Q: This site on a metal-dependent transcriptional regulator mixes greasy and aromatic side chains with amides and charges of both signs. How can a 76-residue minibinder cover the nonpolar parts while giving the polar ones partners? Here are the sequences.

Target: MEENLTKSIEDYLEAIYIFELNNNSPVKSLTLAQFLNVSKPAVNKAMNRLINDGFIEKKYYGSISLTDSGREIGKSIYEKHCALKEFLLDLGVSEKTAEKECCLIEHVISDETFNKIKEFNIKKRTEK

Starting binder: QRLSRGEEVALDIIKQYLILKKHKGLLAEAGGNSPEFLAWVREAVLEEPGVPPEEIPTAEELRAMIREIIEELRSQ

In silico complex, binder last:
Amino acid sequence: MEENLTKSIEDYLEAIYIFELNNNSPVKSLTLAQFLNVSKPAVNKAMNRLINDGFIEKKYYGSISLTDSGREIGKSIYEKHCALKEFLLDLGVSEKTAEKECCLIEHVISDETFNKIKEFNIKKRTEK
Amino acid sequence: QRLSRGEEVALDIIKQYLILKKHKGLLAEAGGNSPEFLAWVREAVLEEPGVPPEEIPTAEELRAMIREIIEELRSQ
């Protein structure tokens, strides 16, 4: 599947979640379009779907924010991203490759595998 | 010194984008002042309601804003 041509709902929710972690103001949809490298029509379609599914709310002048349901999903993907990136870096994968590949893997990895990777990361940090 | 509406909108847009880049470990790559990125910022400012076209920052002003915000984000 060609990831660069289509961004999943999970990619949108993760990006919004990242922004909320660093700032308590709503993120603008145009910022998401640029960050995710998608067209304005694509981001508009995605935002409408996310609103209809109850994952985001529209705010002031095109700004958006997560609902509790949307935040749960965005947080889950972000946690997978972080655990995978830590794991790949510990294996000696370069920063650029680790970021690229964790962005792909985070959408397909099972909770079982994720939890095992997270356990491994914790044990490695605490063994020292 | 007060910021114009166009300057306020530009700073907000740049900061939102750079926060996302920082969190992905890509802030060093985002520090470039490519014509493509500057054109995108101007387009985004133009689409904000209430910004007169004459208040859209120049490329030089945008480069200064980007440098300032990157320094701020690196100090955190």

A: It begins with its first helix against the target's I18, F19 and F35, and its second beside the target's L30, T31 and Q34. All structures and binding changes here are computed, not measured. Substitutions are in the binder, and each mutant is compared with the baseline, the best design so far.

Q: What do I19→L, K24→H and W40→Q do?

A: Predicted binding is weaker. In the baseline, I19 touches the target's N22, K24 forms salt bridges with its E14 and E99, and W40 covers its T31 and Q34. Histidine is mostly uncharged and glutamine offers less surface than tryptophan, so either could matter. The mutant has no reliable pose from which to read new contacts.

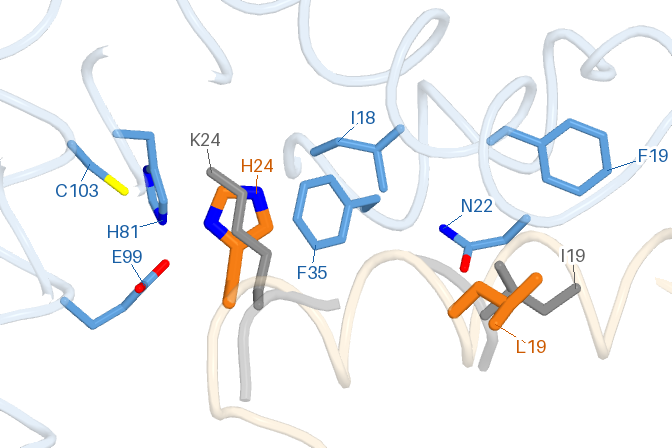
K24→H and I19→L near the target's N22, F35 and E99, with old side chains gray, new ones orange and target residues blue. In every panel, a dashed line is a polar contact in that particular model; the text goes by what most predictions agree on, which may be fewer bonds.

Q: What about K21→G, E43→R and A44→Q?

A: They give a predicted loss. K21 lies against the target's F35, while on the second helix A44 grazes the target's L30 and E43 has no lasting partner. Glycine removes a side chain and tends to loosen helices, a plausible cause, though the new placement is uncertain.

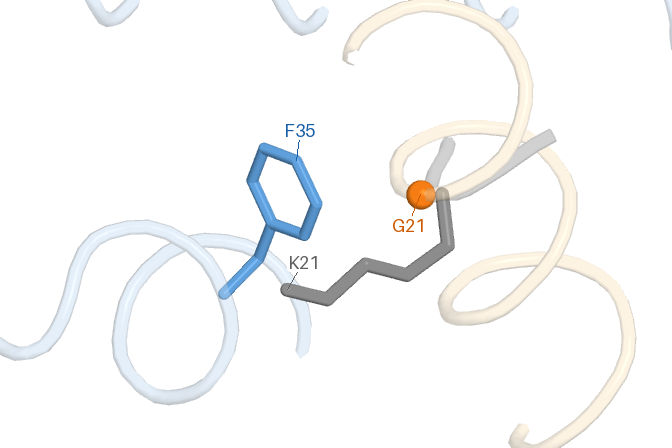
K21→G beside the target's F35.

Q: And Y17→R, L20→F and K24→R?

A: The combination is predicted to be deleterious, and its pose is unresolved. Y17 rests on the target's Q34 and F35, and L20 sits among its I18, F19 and F35. Losing the tyrosine ring or crowding that cluster could hurt, whereas arginine at 24 preserves the charge.

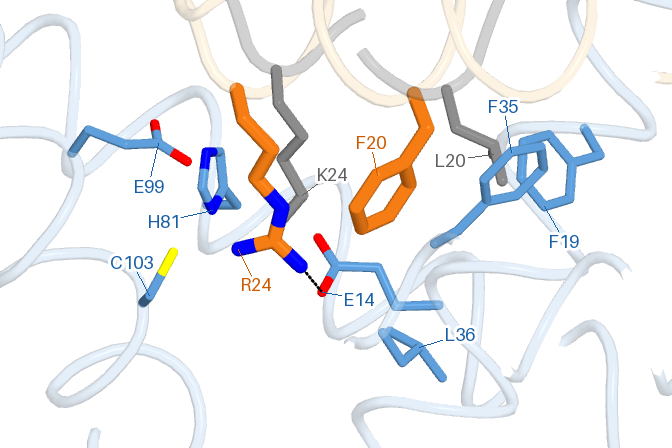
K24→R and L20→F with the target's F19, F35 and E99.

Q: How do I19→T, L20→V and E48→L fare?

A: The predicted effect is negative. Threonine and valine branch close to the backbone, which may unsettle the helix facing the target's N22 and F19. In a binder loop, leucine cannot reproduce E48's salt bridge to the target's K28. No dependable structure emerges to distinguish these causes.

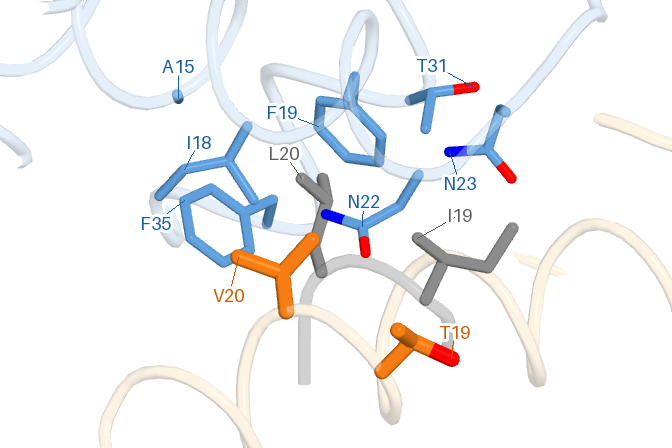
L20→V and I19→T near the target's I18, F19, N22 and F35.

Q: Suppose the substitutions are D12→V, K21→L and E29→I?

A: Predicted binding weakens. D12 and E29 only brush the target's K28 and K96, respectively, and K21 meets its F35. Removing acids near lysines might cost some attraction, but such light contacts explain little, and the mutant's position is unclear.

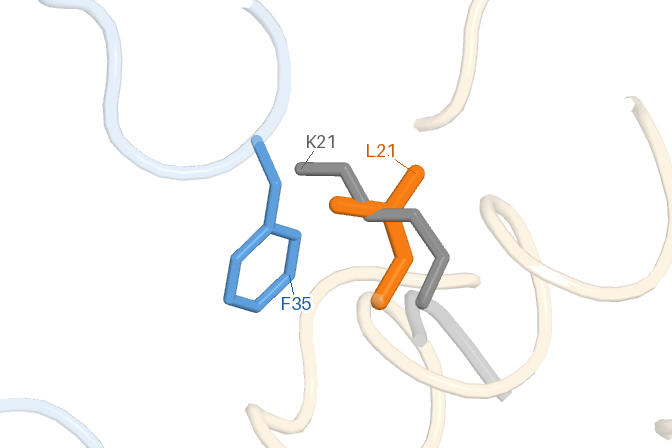
K21→L next to the target's F35.

Q: What happens with Q16→E, E43→D and E47→R?

A: This is a predicted loss, with no trustworthy pose. Q16 hydrogen-bonds to the target's T31 and the backbone of its P26 and K28, and glutamate lacks the amide's ability to donate such bonds. On the second helix, E47 pairs with the target's K40, which arginine would be expected to repel.

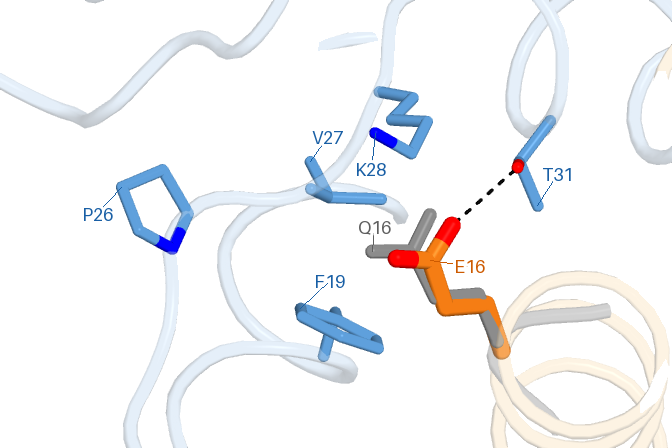
Q16→E among the target's F19, P26, K28 and T31.

Q: And Q16→V, Y17→Q and K24→N?

A: Predicted binding is much weaker. Together these remove Q16's hydrogen-bonding amide, the ring lying on the target's F35, and the charge that pairs with its E14 and E99. Stripping all that from one helix may explain the size of the drop, though the new arrangement is undetermined.

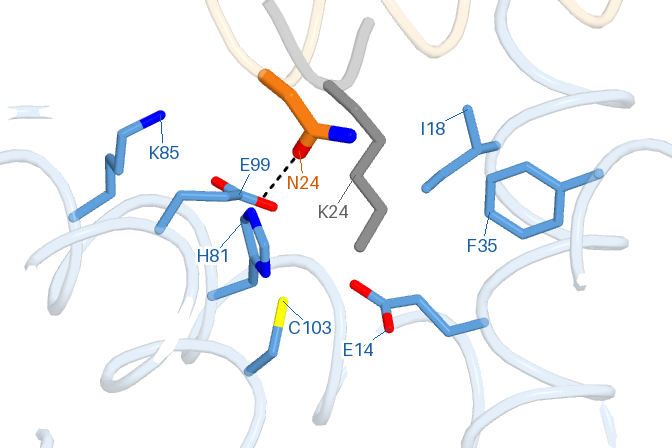
K24→N near the target's E14, H81 and E99.

Q: What does E48→W do alone?

A: It is predicted to be deleterious. The loop glutamate forms a salt bridge with the target's K28, which neutral, bulky tryptophan cannot do. The pose is uncertain, but this isolated change suggests that the acid suits the spot.

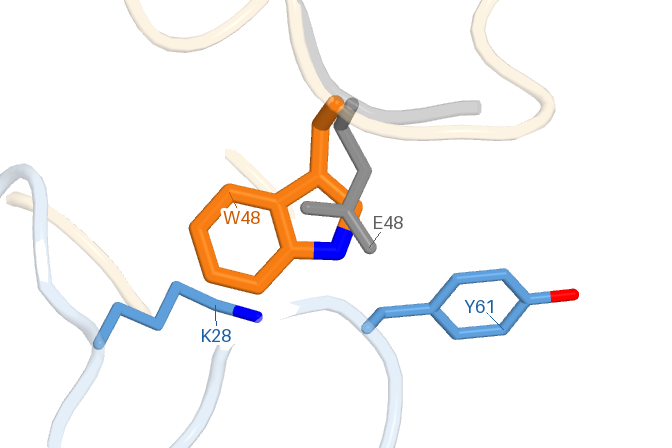
E48→W, laid onto the earlier design's pose, with the target's K28 and Y61.

Q: How about I19→V, H23→M and E47→K?

A: Their predicted effect is negative. I19 touches the target's N22, and H23 hydrogen-bonds to its N22 and Y78, a role methionine fills poorly. Lysine at 47 also reverses the charge facing the target's K40. Either loss of polar pairing could contribute, but the model offers no clear placement.

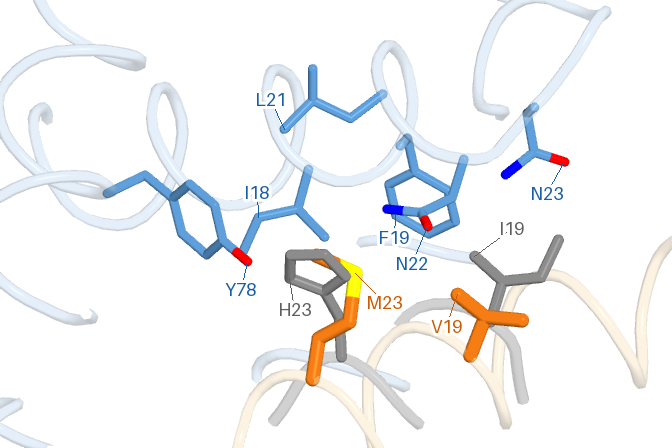
H23→M and I19→V by the target's I18, N22 and Y78.

Q: What comes of F37→Y, E43→Q and E48→T?

A: Predicted binding is weaker, and the starting design remains the baseline. F37 only skims the target's Q34, and E43 has no steady contact. The new contacts are unknown, so the likeliest suspect is again losing E48's bridge to the target's K28.

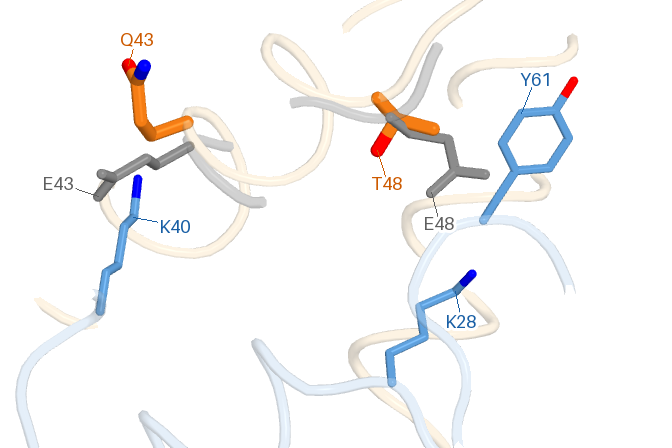
E48→T and E43→Q, laid onto the earlier design's pose, with the target's K28, K40 and Y61.

Q: What does L20→A do alone?

A: It gives a predicted gain and becomes the baseline. Alanine keeps leucine's contacts with the target's F19 and F35 but leaves its I18, which the binder's K24 now reaches. H23 also meets the target's L21, and W40 hydrogen-bonds to the backbone of its L30, while Q16 loses its bonds to the target's P26 and K28. A small, helix-friendly residue may let the binder settle more comfortably, something neither bulky phenylalanine nor branched valine would necessarily allow.

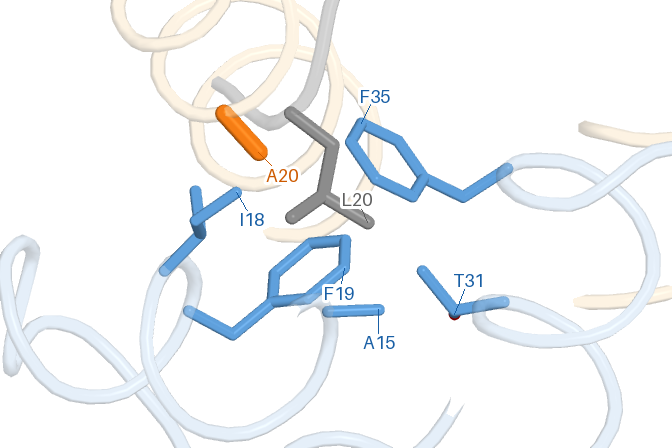
L20→A facing the target's I18, F19 and F35.

Q: And Y17→S, K24→E and E43→D?

A: The result is a large predicted loss, without a credible pose. Serine cannot cover the target's Q34 and F35 as Y17 does, and glutamate at 24 would face the target's E99 with a like charge. Shortening E43 may also cost the contact it now has with the target's L30.

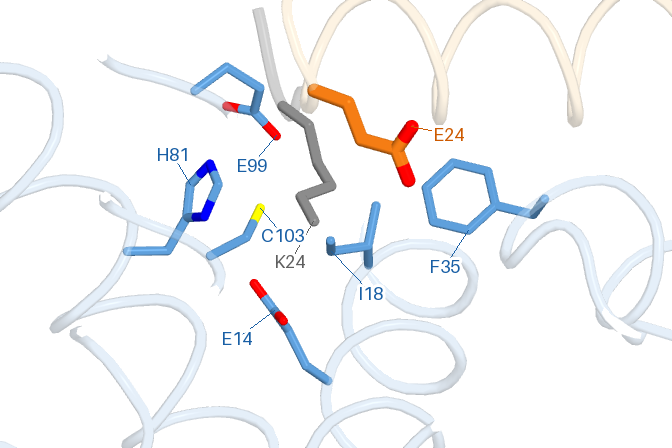
K24→E, laid onto the earlier design's pose, near the target's E14, F35 and E99.

Q: What about I19→K, K24→R and W40→F?

A: Predicted binding is stronger, and all three carry forward. K19 still touches the target's N22. R24 keeps the salt bridge to the target's E99 and trades contact with its F35 for H81. F40 covers the target's L30, T31 and Q34 as tryptophan did, minus the hydrogen bond, and the binder's E43 gains a bridge to the target's K40. No substitution can take sole credit, but K24→R also appeared in a losing mutant, so its companions or background apparently matter.

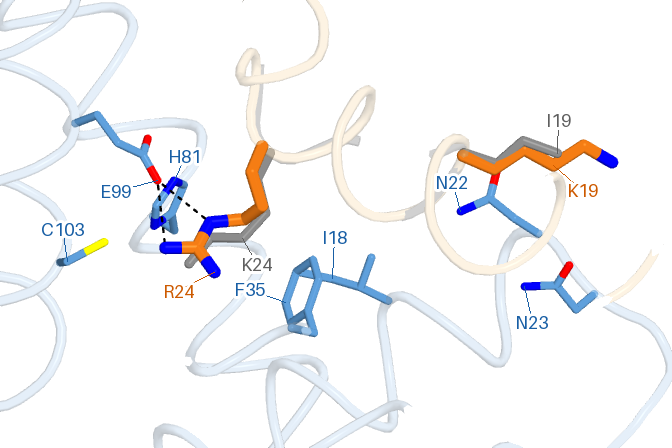
K24→R and I19→K with the target's I18, N22, H81 and E99.

Q: How do Q16→R, L26→R and F40→E fare?

A: They are predicted to be strongly deleterious. Q16 fits against the target's F19, N23 and V27, where arginine may be too long, and glutamate replaces the ring over its L30, T31 and Q34 with a charge. In a loop, L26 touches the target's E99, which arginine could attract, but no convincing pose shows such a pairing.

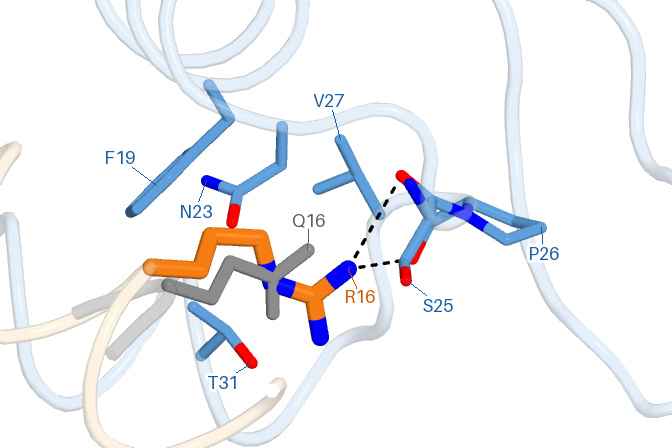
Q16→R among the target's F19, N23 and V27.

Q: And K21→W, L26→A and F37→M?

A: The predicted effect is positive, making this the new baseline. W21 takes over lysine's contact with the target's F35, perhaps offering a broader surface than glycine or leucine could. A26 still touches the target's E99, while M37 loses phenylalanine's faint contact with its Q34. The backbones of the binder's Q16 and H23 now bond to the target's N22 and Y78, respectively, although H23's side-chain bond to Y78 goes. The gain belongs to the set as a whole.

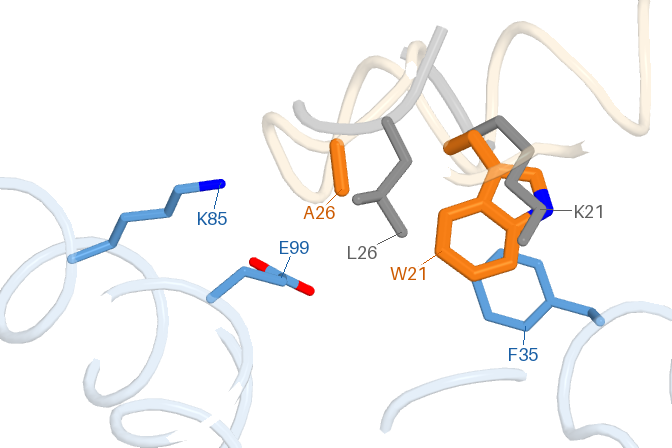
L26→A and K21→W with the target's F35, K85 and E99.

Q: What do D12→E, Y17→V and F40→V do?

A: Predicted binding falls sharply, so the baseline stands. D12 is only fleetingly near the target's N24 and S25, but Y17 and F40 flank its Q34 and reach its F35 and L30, respectively. The mutant cannot be placed reliably; valines probably leave much of that surface uncovered.

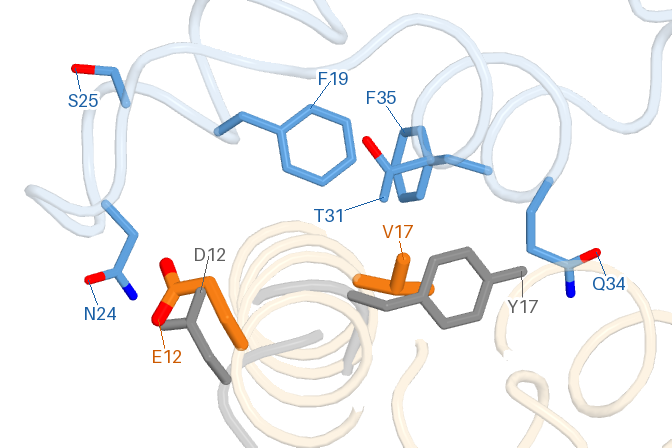
Y17→V and D12→E near the target's N24, S25, Q34 and F35.

Q: Which design is best overall?

A: The one carrying I19→K, L20→A, K21→W, K24→R, L26→A, F37→M and W40→F. Its predicted binding is much stronger than the starting design's, and its interface is modelled with confidence.

Final binder: QRLSRGEEVALDIIKQYLKAWKHRGALAEAGGNSPEMLAFVREAVLEEPGVPPEEIPTAEELRAMIREIIEELRSQ

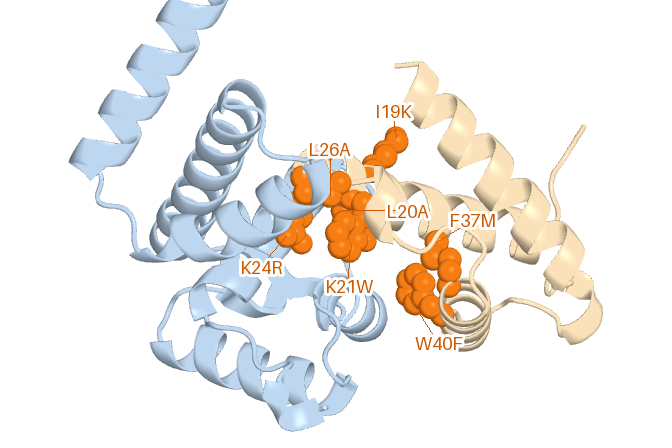
The whole final complex, with the target pale blue, the binder pale orange and side chains that differ from the start as orange spheres.

Q: So what does this target want from a binder?

A: The predictions favor a small residue at binder position 20, facing the target's F19 and F35, with aromatic rings at 17, 21 and 40 covering the surface from its L30 to F35. They favor glutamine at 16 and histidine at 23 for hydrogen bonds around the target's N22, a long positive side chain at 24 for its E99, and glutamates at 47 and 48 for its K40 and K28. Only positions 20 and 48 are changed in isolation, so the rest is inferred from combinations. The predictions argue against crowding position 20, giving up the rings at 17 and 40, replacing the polar side chains at 16 and 23, and removing or reversing the charges at 24, 47 and 48.